# Reading a minibinder interface, substitution by substitution

The target is an amidohydrolase-related domain-containing protein from a bioreactor metagenome, possibly just one domain of it. Its binding site combines helices and loops, mixing hydrophobic, polar and charged side chains. All structures and binding effects here are predicted, not measured.

Target sequence: MTAKVAQQYTSPATWRKVLEHYPTLRLDFAHYGKQYNPLAKPPLKALLENTITSEPWFKEIILLMQEYPNIFADFSFTGTDPRFYDQLKQYVDSIEDRQLAGTIMSRSLFGSDFTVNLSKVESYSNYLRIFEASPFSDEEIDGFARQNPMAFLRLDTPTAR

Starting 77-residue binder: MKLVVRAGDEEVEIPLDGARITLKELRSEDPPEYVLRVYTKEYILAAYIVIKDGVPTYYILDNQGRPRPITLRLKPN

This is the structural model for those sequences.
């Protein structure tokens, strides 16, 4: 069973309780868990200093990826901010546990037709440009954009469906 | 040297001592587009500039994910 989690309604910690009963459940956490509050009006300094990889929900998703085999997260909305890609790369590069780093790299998703629904306030061209210009290598970009979505959707096996 | 980011009536100064600059060519476009990145010495991305047909554009997303126009200027320490 495959599910996508709308980040603004259910915390990753709540899904931990579900995963304890269904440990092979295939989940994609939208926006890497980033919450967007339409009523918030943070000062410019707070927007510039925002560090997604330090947020509690980001960290919980990483823990779930480490503990469960079918936990994924995607770049929708969050990937319209180029600082996200720099922060993610710096986070992964800094991890001493290289197996966890590899897990994060294999469970991160860009632009799958299943998991990304770009809103009217974003264009696909801008979202794609920011991703292609990210500090990741061409091989890592191919992972996020093709290999990982195929694995999540089980389209890389003949028996998927 | 400081980068001054202005959005509306708000202004933030970001130190650029020890800054690093990278340029990436997006050859998938014709003509190619370029992305200029300016990092602080702490490797924080301070500026992200898309250059299309020689015209730079820059923005930041607000907490609602909407593009917010900004201006960038340099200021001595």
């Amino acid at each position: 069973m495959t599910a996508k989690v709308a980040q603004q309604y259910t915390s990753p910690a709540t899904w931990r309780k579900v995963l304890e009963h269904y440990p092979t459940l295939r989940l994609d956490f939208a926006h890497y868990g980033k919450q967007y509050n339409p009523l918030a009006k943070p000062p410019l300094k707070a927007l510039l200093e925002n560090t997604i990889t330090s947020e509690p929900w980001f960290k919980e998703i990483i823990l779930l990826m480490q503990e469960y085999p079918n936990i994924f997260a995607d770049f929708s909305f969050t990937g319209t901010d180029p600082r996200f890609y720099d922060q993610l790369k710096q986070y992964v590069d800094s991890i001493e546990d290289r197996q966890l780093a590899g897990t994060i790299m294999s469970r991160s998703l860009f632009g799958s037709d299943f998991t990304v629904n770009l809103s009217k306030v974003e264009s696909y061209s801008n979202y794609l440009r920011i991703f292609e210009a990210s500090p990741f290598s061409d091989e890592e970009i191919d992972g996020f954009a093709r290999q990982n979505p195929m694995a999540f959707l089980r389209l890389d096996t003949p028996t998927a469906r | 040297m400081k980068l001054v980011v202005r959005a509306g009536d708000e202004e933030v100064e970001i130190p650029l001592d020890g800054a690093r600059i990278t340029l990436k060519e997006l050859r998938s476009e014709d003509p190619p587009e370029y992305v200029l990145r300016v990092y602080t010495k702490e490797y924080i991305l301070a500026a992200y500039i898309v250059i299309k047909d020689g015209v730079p554009t820059y923005y930041i997303l607000d907490n609602q994910g909407r593009p917010r126009p900004i201006t960038l200027r340099l200021k001595p320490n």

Residues belong to the binder unless labelled as the target's. Each variant is built on, and compared with, the best design so far.

## Variant 1

Problem: True or false: A46->P + L61->N is predicted to favor binding.

Solution: True, by a large margin, and both substitutions carry forward. On strand 5, P46 reaches target P82, where alanine had no steady contact. On strand 6, N61 trades leucine's packing against target T80 and D81 for target I130. The whole binder repositions, so neither substitution earns separate credit.

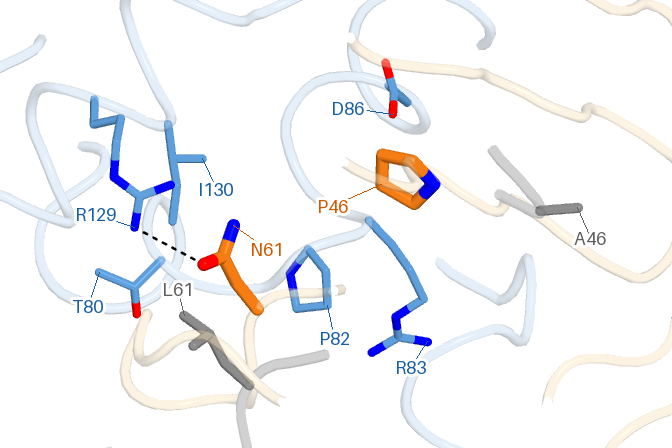
A46->P + L61->N near target P82 and I130, with old side chains gray (overlaid on the new pose), new ones orange and target residues blue. Only one of the repeated predictions is pictured each time, with dashes for its possible hydrogen bonds; only those that persist from model to model count as bonds in the text.

## Variant 2

Problem: Is predicted binding lost with E42->D + Y43->F + L45->R?

Solution: Yes, it falls sharply. R45 gains packing on target L48, but loop residue 42 loses its backbone hydrogen bond with target N50, and F43 loses target K45. Y39 also releases target D86 and Q90, suggesting a disturbance beyond the loop.

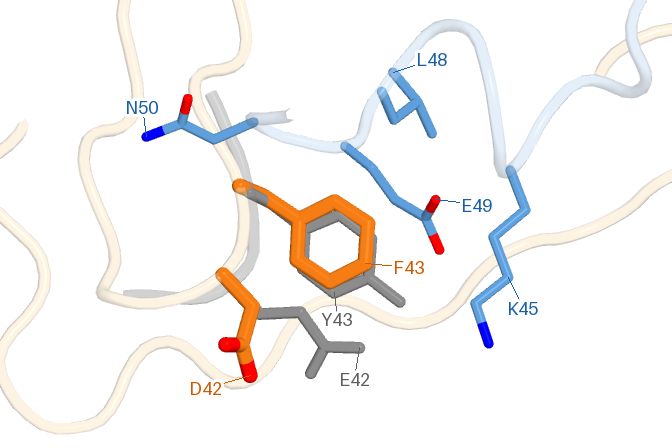
E42->D + Y43->F beside target K45, L48, E49 and N50.

## Variant 3

Problem: True or false: E10->Q + R37->K + N63->D binds less tightly in the model.

Solution: True. Q10 preserves glutamate's contacts, while D63 moves from target P42 to target L47 and D81. On strand 4, K37 keeps the salt bridge to target D86 but loses target S134 and P135, perhaps because lysine lacks arginine's broad, flat tip.

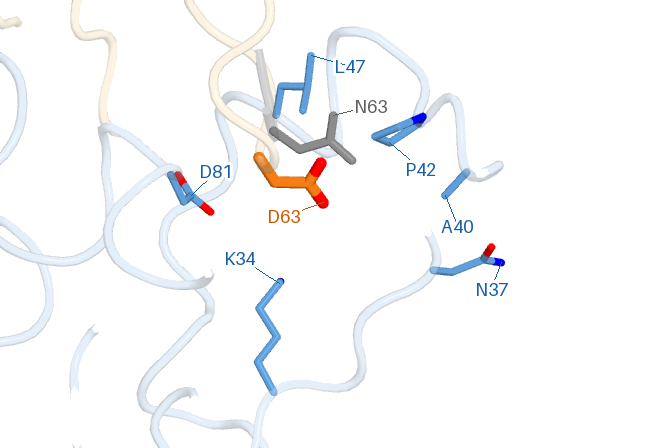
N63->D near target P42, L47 and D81.

## Variant 4

Problem: True or false: E11->Q + P67->L would improve predicted binding.

Solution: False; it is about the same. Before and after, positions 11 and 67 only graze target L44 and R129, respectively, which probably explains their tolerance.

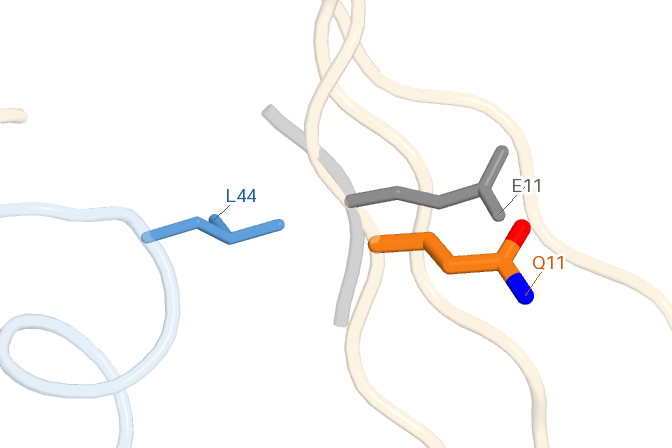
E11->Q near target L44.

## Variant 5

Problem: Does E11->A + Y43->F cost predicted binding?

Solution: No, it is roughly preserved. Position 11 stays peripheral. F43 loses target K45 but still rests on target L48 and E49, so tyrosine's hydroxyl seems dispensable. Variant 2's decline therefore probably involves its other substitutions.

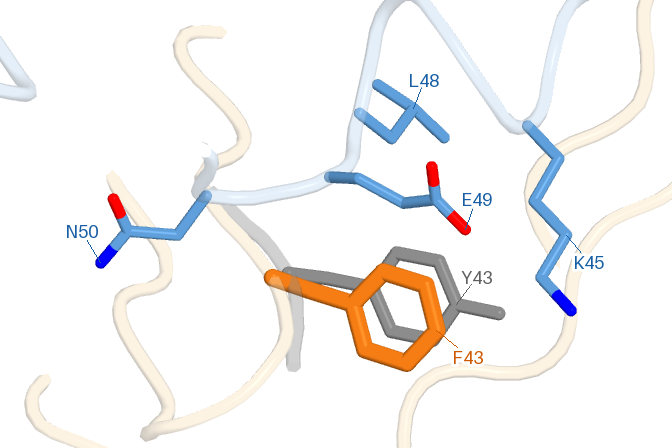
Y43->F beside target K45, L48 and E49.

## Variant 6

Problem: True or false: I44->K + R68->E is expected to bind less tightly.

Solution: True, much less tightly. On strand 5, K44 adds hydrogen bonds to the backbone of target L47 and E49, and E68 gains a salt bridge to target K41. However, K44 brings positive charge close to target R83, a repulsion that may outweigh those gains.

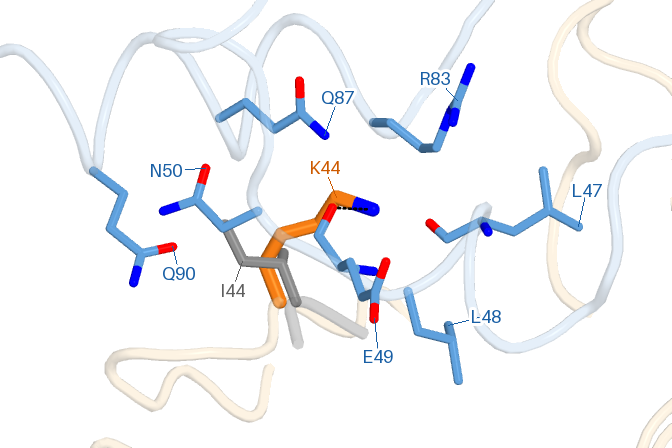
I44->K among target L47, E49 and R83.

## Variant 7

Problem: True or false: E10->V + Y39->S + N63->F favors binding in the model.

Solution: False; little changes. V10 loses a hydrogen bond to target L44, and S39 loses one to target D86 along with tyrosine's packing. The loop's new F63 ring spreads onto target L47, D81 and R83, possibly compensating.

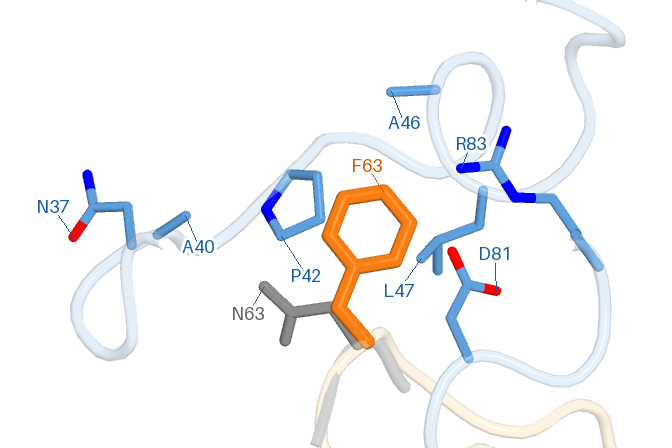
N63->F near target P42, L47, D81 and R83.

## Variant 8

Problem: Is predicted binding lost with I44->T + T57->S + Q64->R?

Solution: No, it is gained, and all three carry forward. T44 keeps the backbone pairing with target L48 and adds hydrogen bonds to target N50 and Q90. A small hydroxyl-bearing residue plausibly suits these polar neighbors, though its effect is not isolated. Position 57 stays off the interface, and R64 still bonds to target P38's backbone.

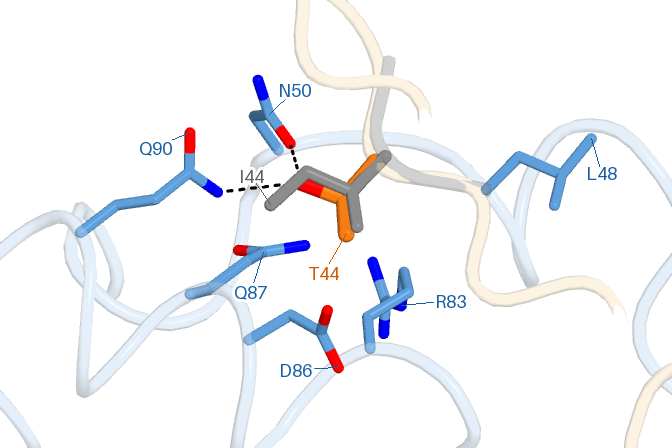
I44->T among target L48, N50 and Q90.

## Variant 9

Problem: True or false: Y43->S + N63->W + R64->I weakens modelled binding.

Solution: True. S43 gives up packing on target K45, L48 and E49. W63 adds packing but loses a backbone bond to target T80, and I64 replaces the hydrogen bond to target P38 with packing. Since phenylalanine is tolerated at 43, losing the ring may contribute.

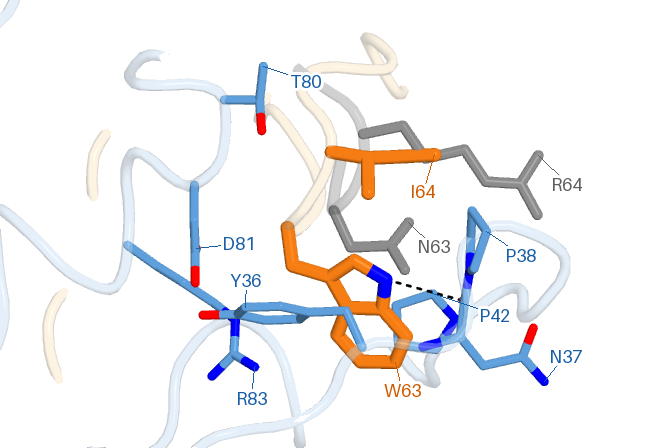
N63->W + R64->I near target P38, P42 and T80.

## Variant 10

Problem: True or false: K24->T + D62->W + G65->N would strengthen predicted binding.

Solution: False; it stays about level, although the binder shifts. On strand 6, W62 packs against target A40, K41, P42 and L47, where aspartate made only glancing contacts. This may offset T24 losing its hydrogen bond to target S134, and N65 losing those to target T80 and N126.

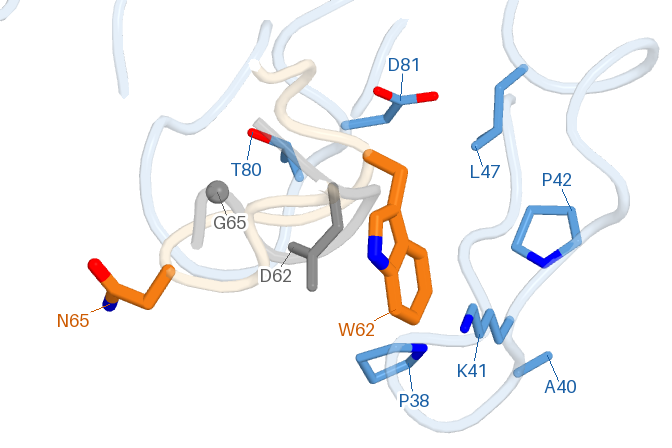
D62->W + G65->N near target A40, P42, L47 and T80.

## Variant 11

Problem: Does N61->E + D62->I reduce predicted binding?

Solution: Yes. Neither new strand 6 residue holds a steady contact, so packing on target I130 disappears. T44 also loses its bond to target Q90, and P46 leaves target P82, suggesting that the cost spreads to the neighboring strand.

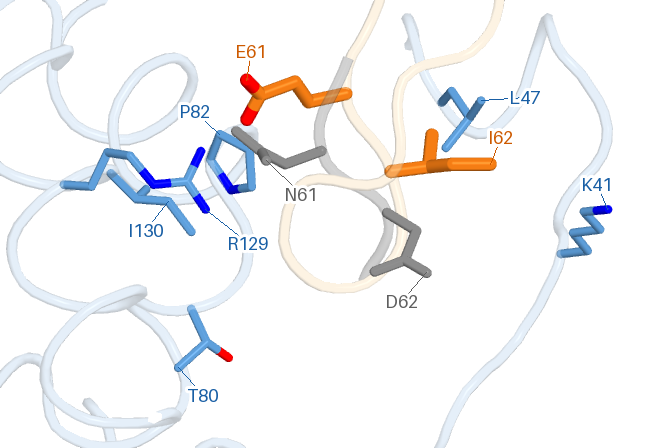
N61->E + D62->I near target L47, P82 and I130.

## Variant 12

Problem: True or false: P32->R + Y48->R binds less tightly in the model.

Solution: False; it is predicted to bind more tightly, and both carry forward. Neither arginine steadily touches the target, and position 48 loses its packing on target A133. Elsewhere, R20 gains a salt bridge to target D93 and K24 bonds to target E132's backbone, while other contacts lapse. The direct contacts leave the gain unexplained.

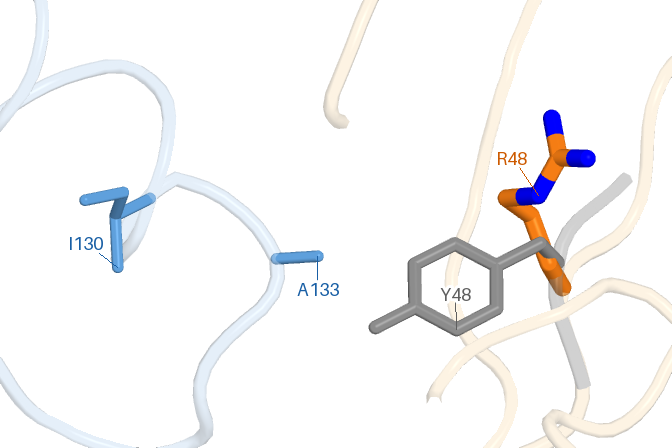
Y48->R near target I130 and A133.

## Variant 13

Problem: True or false: V35->N + D62->P is expected to favor binding.

Solution: False; it strongly disfavors it. Both positions are marginal to the interface, yet K24 loses its bonds to target E132 and S134, and L26 leaves target A133. Proline lacks a backbone NH and asparagine suits strands less than valine, so the sheet may distort.

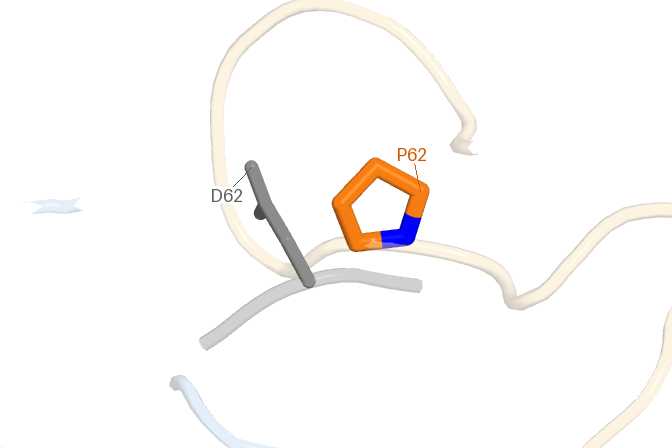
D62->P, with the old binder overlaid on the new pose and no target residue close enough to draw.

## Variant 14

Problem: Is predicted binding lost with Y39->R + E42->K?

Solution: Yes, heavily. On strand 4, R39 exchanges tyrosine's contacts with target D86 for a salt bridge to target D93. K42 keeps its backbone bond with target N50 but sits near target K45, where like charges may repel.

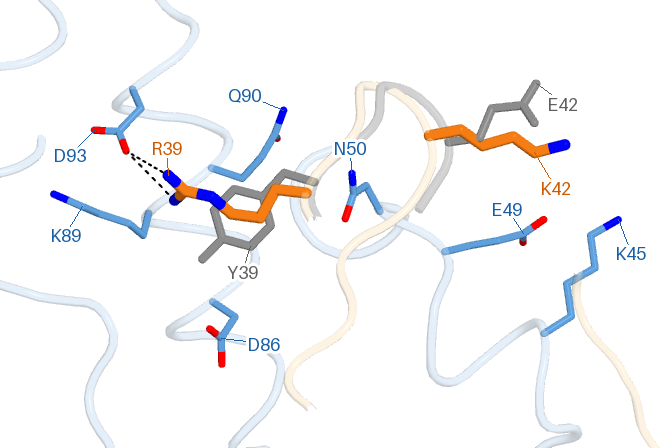
Y39->R + E42->K near target K45, D86 and D93.

## Variant 15

Problem: True or false: R37->I + P46->H lowers predicted affinity.

Solution: True, greatly. I37 can form neither the salt bridge to target D86 nor the hydrogen bond to target A133's backbone. Bulkier H46 bonds to target D86 and adds packing, while Y39 loses its own bond there. Histidine apparently cannot replace what arginine supplies.

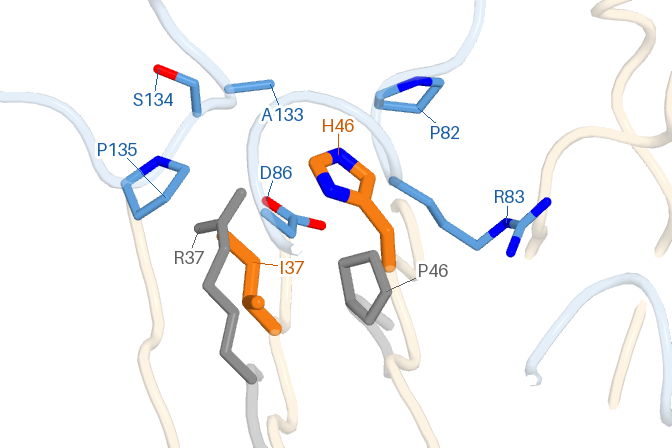
R37->I + P46->H around target D86, A133 and P135.

## Variant 16

Problem: True or false: V5->I + E10->D would help modelled binding.

Solution: False; it disfavors binding. On strand 1, I5 packs on target L44 instead of target L48, while D10 retains glutamate's contacts. R20 and K24 lose their bonds to target D93 and E132, respectively, hinting that small size changes propagate across the interface.

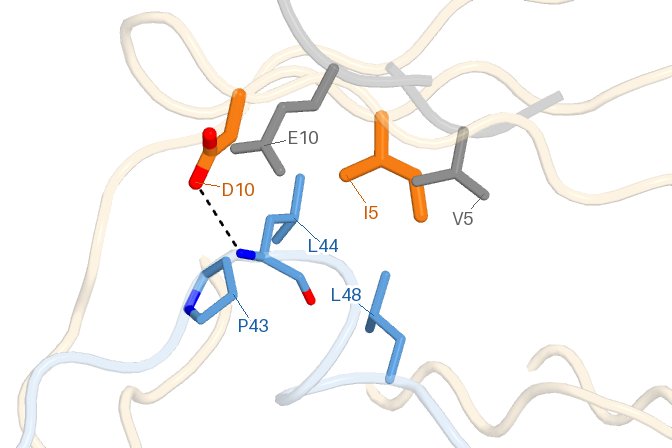
V5->I + E10->D beside target L44 and L48.

## Variant 17

Problem: Does Y39->W + T44->V + N61->D cost predicted binding?

Solution: Yes, it declines. W39 reaches target P135 but loses target D86, and D61 remains peripheral. V44 resembles threonine in shape but loses the hydrogen bond to target Q90, consistent with a role for the hydroxyl.

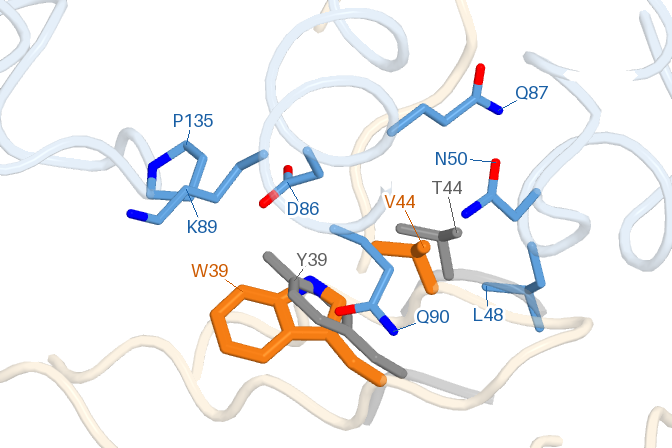
Y39->W + T44->V near target D86, Q90 and P135.

## What this target wants

The best design overall is variant 12, predicted to bind far better than the start through a confidently modelled interface.

Final sequence: MKLVVRAGDEEVEIPLDGARITLKELRSEDPREYVLRVYTKEYTLPARIVIKDGVPSYYINDNRGRPRPITLRLKPN

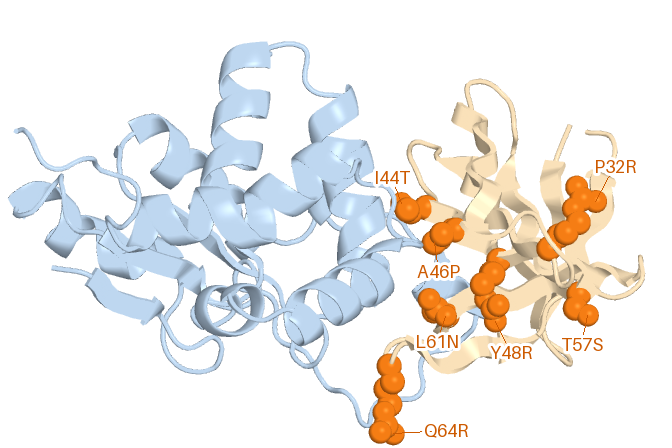
The final complex, with the target pale blue, the binder pale orange and side chains that differ from the start as orange spheres.

The predictions favor hydrophobic cover for target L44 and L48, supplied by V5, A7, V12, I60 and an aromatic ring at 43. They favor backbone pairing of positions 42 and 44 with target N50 and L48, and a small polar threonine at 44 facing target Q90.

Around target D86, the preferred set is arginine at 37, tyrosine at 39 and compact proline at 46, although serine at 39 is tolerated in one combination. Basic R20 and K24 reach target D93 and the backbone of target E132 and S134, while N63 and R64 hold the loop around target P38.

The predictions argue against lysine at 42 or 44, near target K45 and R83, and against replacing R37 or combining asparagine at 35 with proline at 62. These preferences are inferred from grouped substitutions, in which extra contacts alone do not guarantee better predicted binding.